Designing a minibinder against pyruvate synthase subunit porC

The target, porC from Clostridia, possibly a single domain of it: MVVDETLLSAVDVTAGLKKEGAIVINSSKSPAELRPLLKGYEGRVCTIDAGKISEEELGKNFPNTPMLAAIVRVSGVIGEEEFIKDMEGSFKHKFASKPQVIEGNMRALKRSLEEVQVG

The starting binder, 67 residues long: MKYLVIEIENGKQKPYWEEDGKKYPAKNSVKLKTKKLDLELDVDIDEDADSRIIKFNVGDIPFTLIF

Structure prediction before any mutation:
Amino acid sequence: MVVDETLLSAVDVTAGLKKEGAIVINSSKSPAELRPLLKGYEGRVCTIDAGKISEEELGKNFPNTPMLAAIVRVSGVIGEEEFIKDMEGSFKHKFASKPQVIEGNMRALKRSLEEVQVG
Amino acid sequence: MKYLVIEIENGKQKPYWEEDGKKYPAKNSVKLKTKKLDLELDVDIDEDADSRIIKFNVGDIPFTLIF
Repeated sequence: MVVDETLLSAVDVTAGLKKEGAIVINSSKSPAELRPLLKGYEGRVCTIDAGKISEEELGKNFPNTPMLAAIVRVSGVIGEEEFIKDMEGSFKHKFASKPQVIEGNMRALKRSLEEVQVG
Repeated sequence: MKYLVIEIENGKQKPYWEEDGKKYPAKNSVKLKTKKLDLELDVDIDEDADSRIIKFNVGDIPFTLIF
């Protein structure tokens, strides 16, 4: 289940954001579709269907990796090649005996970097 | 509705639940490091929460993540 429009309507989720920042939302909807709910926020509105990506690549609704990838793409907190390398190391450590889980997480990560919508 | 908020300021996390305009203590955490360290988003998700809101900064630039 993605973020409910009721949350966006009831809570000013853009409070404290600046024009230079961004809001990143787990949703199948586009940034344009969500922007009317965001209280006139002038910065970037970003969406990613983390549930769909994780379900298709991992076999379960686990949005954590897709959401992290979206944040890296949008914020530039680290370079994306460095991010991918670091995450692969982390997955190999965490799932050392489960190569299929490592591979699924790497697919989800890379797909998320490509599929995040920025509006 | 009930949602989990995690505010991250200078690496310090302030997790809380918010329901009907009231805040309650939370024990959830997230690993999100912005330097040359392992980057991991490991949120201990309470299945009863409708949504999760993570607020953090990269430098002086604020970001909000909702899922």

The site centers on the target strand from A22 to N26, which pairs through backbone hydrogen bonds with the binder's final strand. Target L7, V11, V13 and L17 flank it on one side, and a helical surface including M67, L68 and I71 on the other. Structures and binding effects alike are computed, however plausible they look, and none is measured. Mutations always refer to the binder, and each candidate is built on the current lead and compared with it.

We begin with E to N at position 18 and L to S at 32. This binder shows a predicted gain in affinity and becomes the current lead. Position 18 has no steady contact either way, and S32 gives up the leucine's packing on target L68. Binder P62 gains a backbone hydrogen bond with target A22, so better strand pairing may contribute.

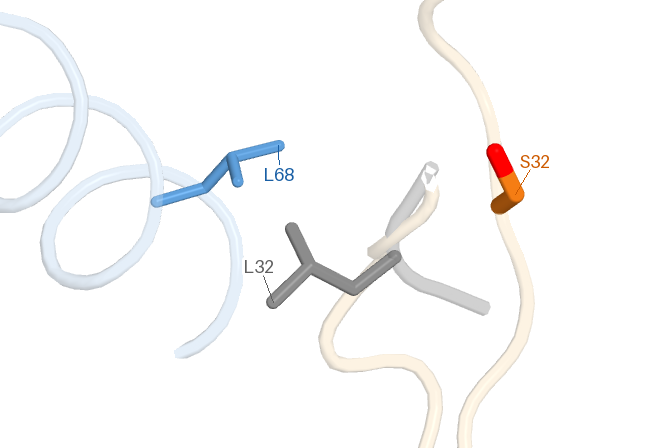
L to S at position 32 near target L68, with the old side chain gray, the new one orange and the target blue. Throughout, dashed lines are the polar contacts of just the one model drawn; the text goes by what most predictions agree on, which may be fewer bonds.

The next candidate has L to A at 39, L to K at 41 and F to D at 63. Its modelled grip is far looser, with no reliable placement on the target. Binder L41 had rested on target N64 and M67, and F63 on A22 and S75. Burying charges there is probably costly.

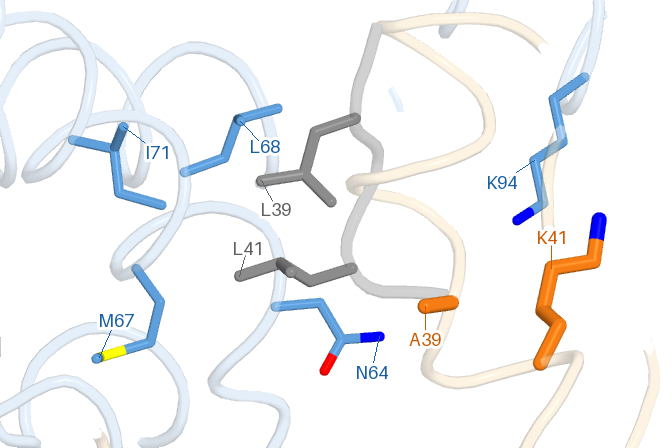
L to K at 41 and L to A at 39, laid onto the earlier pose, with target N64, M67, L68 and I71.

Together, K to D at 55, T to Y at 64 and L to F at 65 are predicted to reduce affinity sharply, and the complex becomes uncertain. Positions 64 and 65 sit in the paired strand, against target L17, I23, V24 and I71, where aromatic rings may be too bulky.

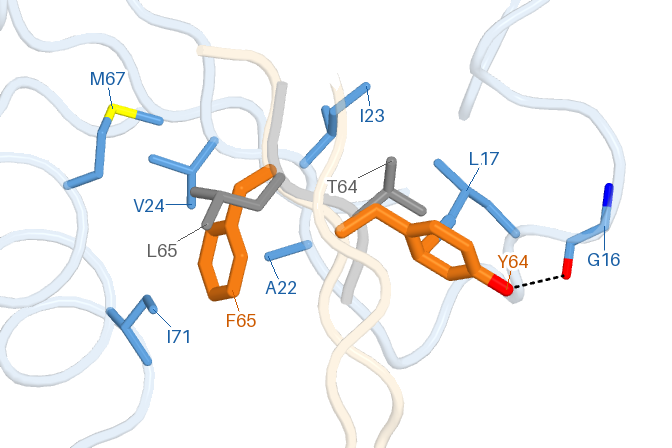
T to Y at 64 and L to F at 65, with target L17, I23, V24 and I71.

With P to Y at 62, L to F at 65 and F to Q at 67, the computed complex is weaker. F65 keeps the leucine's partners, but Y62 loses the proline's packing on target L17 and K18, and polar Q67 only grazes the area around target N26 and M67 that phenylalanine covered.

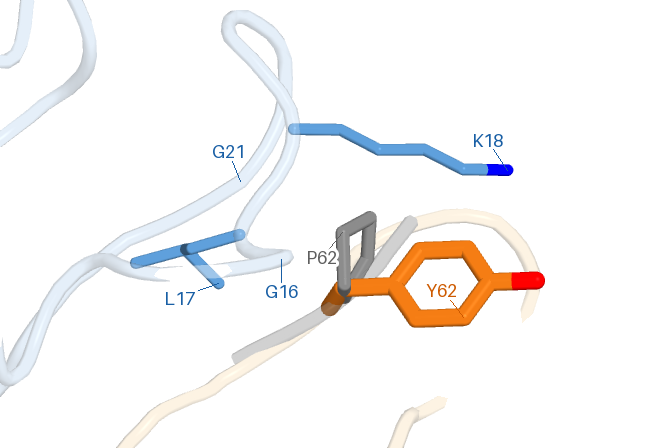
P to Y at 62, with target G16, L17, K18 and G21.

Now take M to P at 1, T to I at 34, V to L at 58 and T to V at 64. Predicted binding improves, and all four pass into the current lead. Valine has threonine's shape without the hydroxyl, which should suit the greasy pocket of target L17 and I23, and it also reaches V13. I34 picks up target L68, while positions 1 and 58 lose some packing. No one mutation can take the credit.

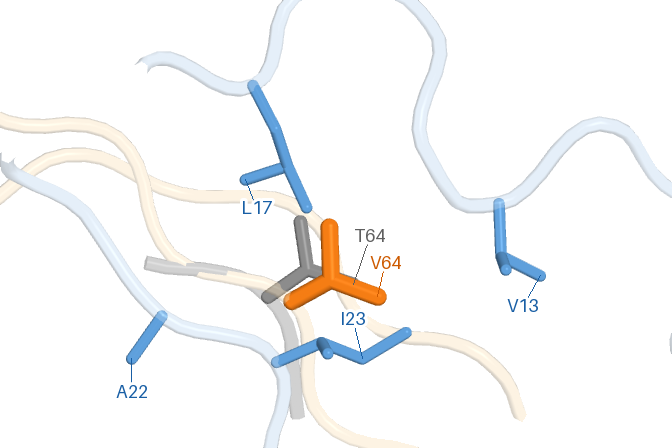
T to V at 64, with target V13, L17, A22 and I23.

For Y to K at 3, K to R at 55 and D to Y at 60, expected binding worsens greatly, and no dependable pose emerges. Y3 had packed on target L7 and A10 and hydrogen-bonded to the L7 backbone, a role lysine probably fills poorly. K55 had bonded to the backbone of target D12.

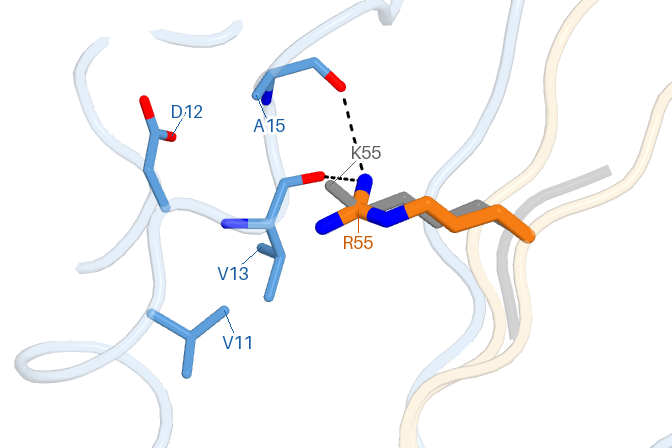
K to R at 55, with target V11, D12, V13 and A15.

The binder carrying I to L at 45, P to D at 62 and V to I at 64 shows a predicted loss of affinity. L45 still meets target P63, but D62 lets go of target K18, and I64, although larger, no longer reaches target V13.

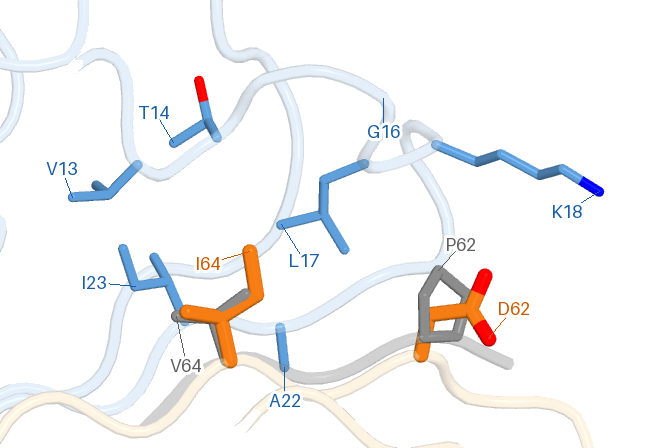
V to I at 64 and P to D at 62, with target V13, L17, K18 and I23.

With K to R at 35, D to Y at 50, I to T at 61 and L to F at 65, the modelled grip is much looser. Positions 35 and 50 offer little contact before or after, and F65 retains target V24 and I71. The smaller T61 only brushes target E20, on which isoleucine packed, and the hydrogen bonds from binder Y3 and K55 disappear.

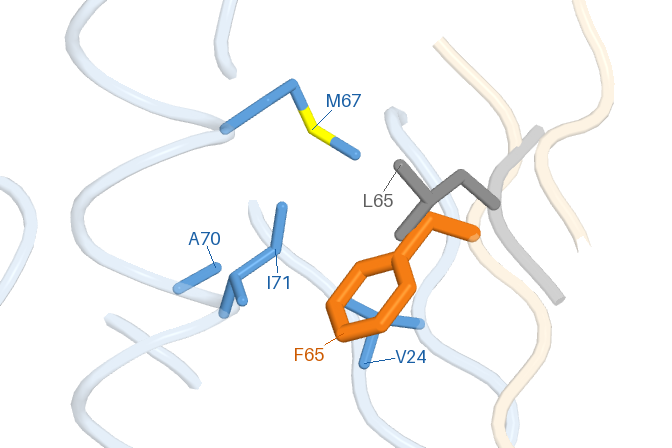
L to F at 65, with target V24, M67, A70 and I71.

Combining F to V at 56, L to V at 58, V to L at 64 and I to V at 66 is strongly affinity-reducing in the prediction. V56 falls short of target I71, though V58 reaches it, and L64 keeps its partners. V66 loses target V3, L7 and V13, which suggests that isoleucine's extra carbon helps fill that pocket.

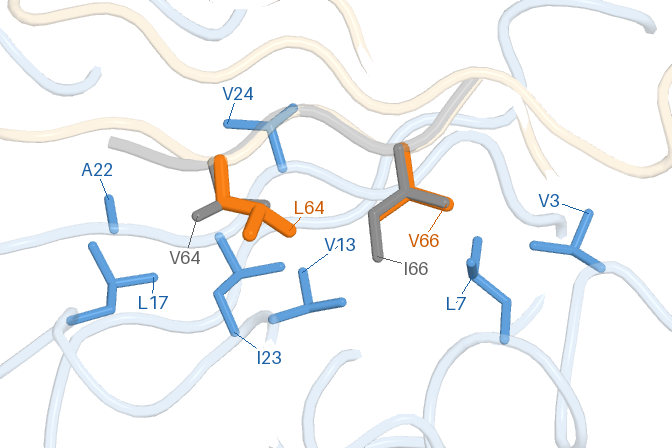
I to V at 66 and V to L at 64, with target V3, L7, V13, L17 and I23.

When I to W at 53 and F to V at 63 are introduced, the computed complex is far weaker and has no trustworthy pose. Tryptophan may crowd target V13, where isoleucine sat, and valine may be too short to span target A22, V74 and S75.

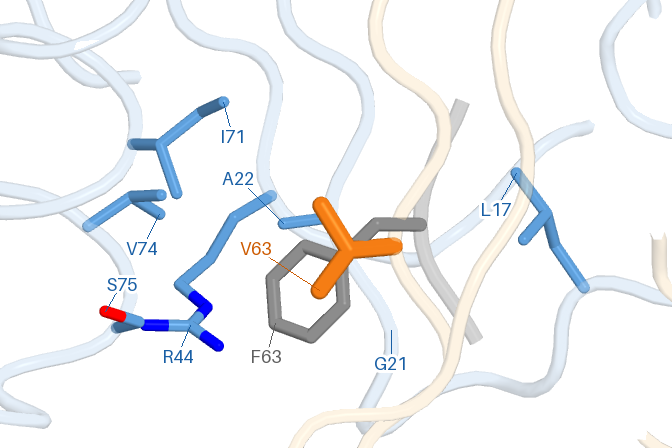
F to V at 63, with target A22, I71, V74 and S75.

Next come Y to S at 3 and L to F at 37. Predicted binding deteriorates. F37 keeps target V77 and adds I78, but little S3 loses the tyrosine's packing and its hydrogen bond to target L7, apparently the greater effect.

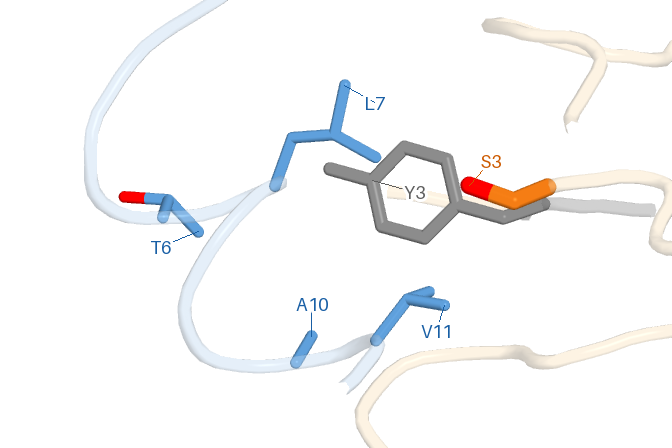
Y to S at 3, with target T6, L7, A10 and V11.

For N to W at 18, K to T at 36, K to L at 55 and P to Q at 62, expected binding worsens. W18 still meets target V11, and position 36 stays clear. Q62 gains hydrogen bonds to the backbone of target G16 and K18 but loses packing on K18. Leucine at 55 cannot donate the lysine's hydrogen bond to target D12.

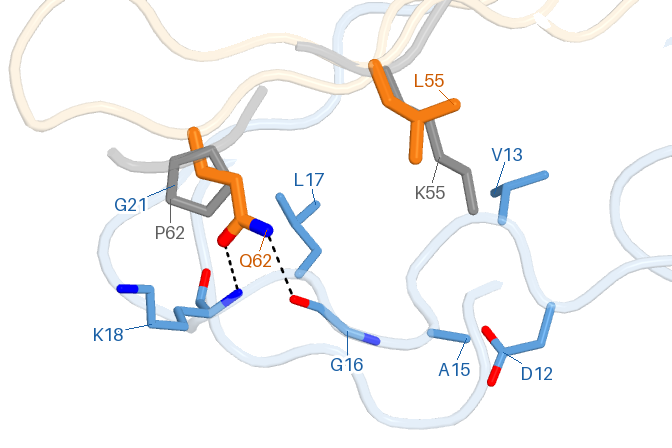
P to Q at 62 and K to L at 55, with target D12, V13, G16 and K18.

The binder with S to W at 51 and I to M at 61 shows a large predicted loss of affinity. W51 gains packing on target V3, T6 and L7 and a hydrogen bond to the V3 backbone, while position 61 shifts from target E20 to S75. Binder Y3, N18 and I53 all lose contacts, so the big ring may displace its neighbors.

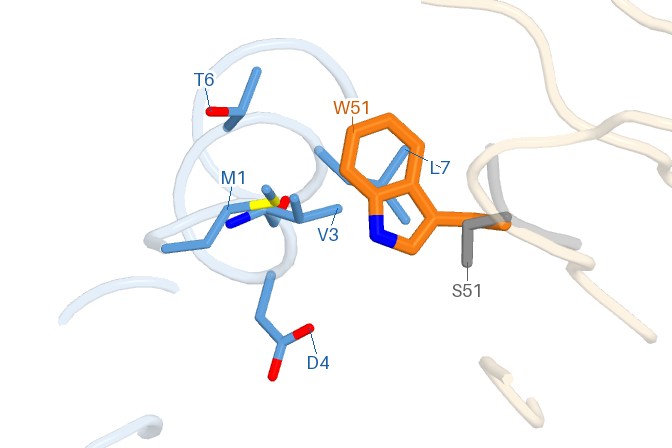
S to W at 51, with target V3, T6 and L7.

With V to K at 5, L to I at 41, D to N at 60 and I to S at 61, the modelled grip is far looser and the pose unresolved. V5, L41 and I61 had packed on target V11, L68 and E20, respectively. Replacing them with a charge, a differently branched chain and a small polar group plausibly disturbs each patch.

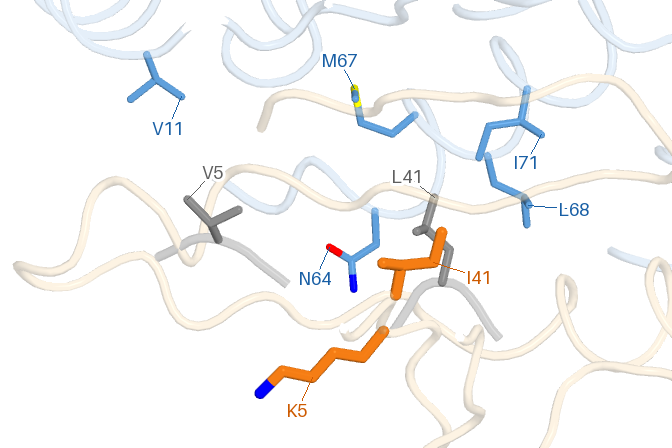
L to I at 41 and V to K at 5, with target V11, N64, M67 and L68.

The combination of V to A at 5, L to Y at 37 and S to T at 51 is predicted to reduce affinity. Y37 trades target V77 for I78 and a hydrogen bond to E82, and T51 packs on target L7. However, A5 no longer reaches target V11, and nearby binder contacts fall away too.

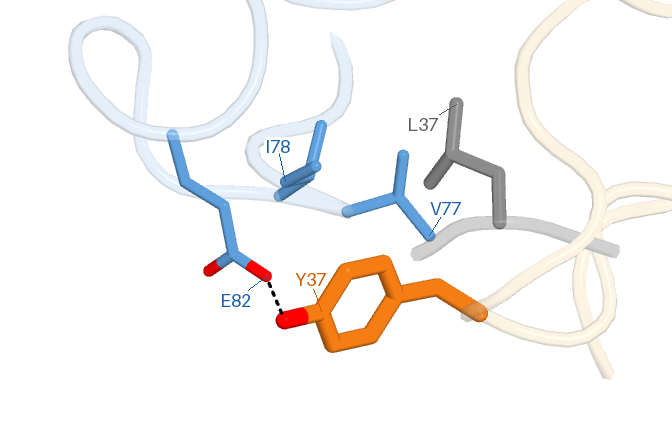
L to Y at 37, the old binder laid onto the new pose, with target V77, I78 and E82.

When L to V at 41, P to E at 62 and F to H at 63 are introduced, the computed complex is much weaker. V41 holds target L68, but E62 loses the backbone bond to target A22, and the more polar H63 leaves target A22, V74 and S75 for I71. This end of the paired strand seems to loosen.

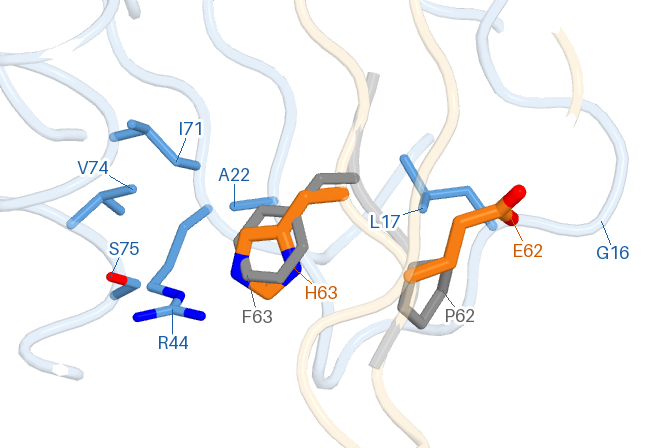
F to H at 63 and P to E at 62, with target L17, A22, I71, V74 and S75.

Now consider K to R at 31, S to F at 32 and L to G at 37. Predicted binding improves, making this the current lead. Position 31 stays out of contact, and G37 gives up target V77. F32 now packs on target I71, as does binder I34, while binder F56 leaves it. The ring may cover this hydrophobic helix better, and glycine may let its loop settle, but these effects cannot be separated.

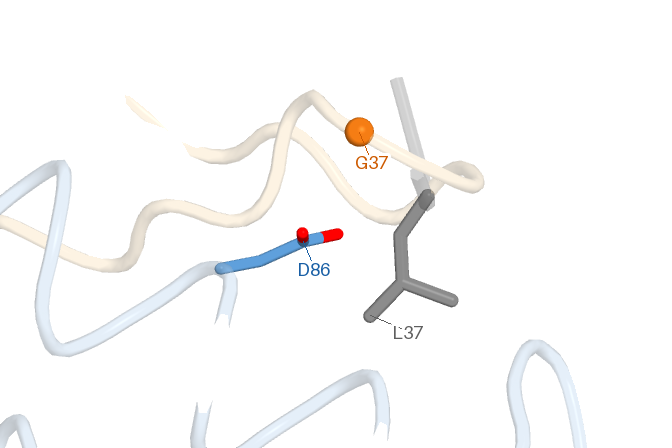
L to G at 37, the old binder laid onto the new pose, with target D86.

For N to L at 18, D to L at 42 and L to N at 65, expected binding worsens greatly, with no credible pose. Leucine cannot make N18's side-chain type of hydrogen bond to the backbone of target A10, and asparagine puts a polar group where L65 met target V24 and I71. D42 had hardly any contact to lose.

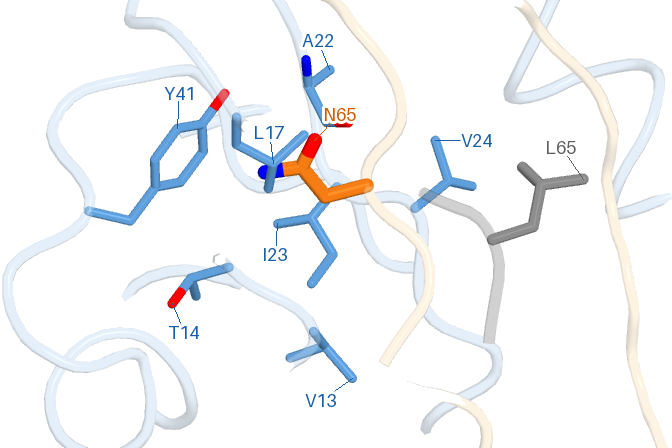
L to N at 65, laid onto the earlier pose, with target A22, I23 and V24.

The best design overall comes from the candidate with R31, F32 and G37, and it inherits P1, N18, I34, L58 and V64. It is predicted to bind far better than the start, with a confidently modelled interface.

Its sequence: PKYLVIEIENGKQKPYWNEDGKKYPAKNSVRFKIKKGDLELDVDIDEDADSRIIKFNLGDIPFVLIF

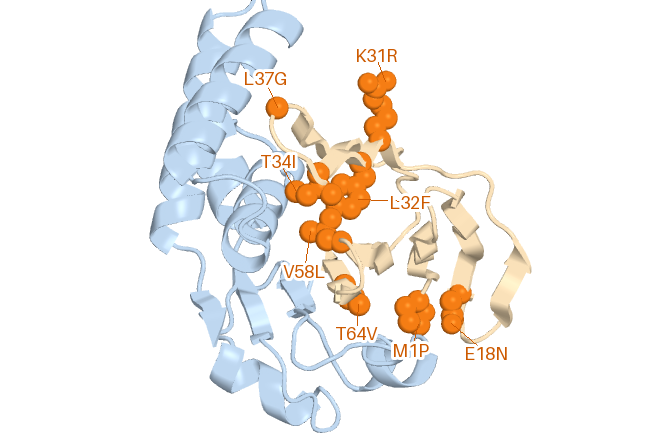
The final complex, target pale blue and binder pale orange, with side chains that differ from the start as orange spheres.

The predictions favor a hydrophobic binder strand paired with target A22, V24 and N26. Along it they favor isoleucine at 61, proline at 62 against target L17 and K18, phenylalanine at 63, compact valine at 64, leucine at 65 against target V24 and I71, isoleucine at 66 reaching target V3, L7 and V13, and phenylalanine at 67.

On one flank, they favor Y3, V5 and I53 covering target L7, V11 and V13, with N18 and K55 bonding to the target backbone. On the other, they favor hydrophobic residues at 32, 34, 39 and 41 over target L68, I71, V77, I78 and F83, with glycine at 37 and a salt bridge from binder K36 to target E82.

They disfavor charged or polar replacements at the packed positions, extra bulk at 64 and 65, shorter side chains at 3, 5, 63 and 66, and new contacts that cost established ones. Because every candidate combines mutations, each single-position preference remains an inference.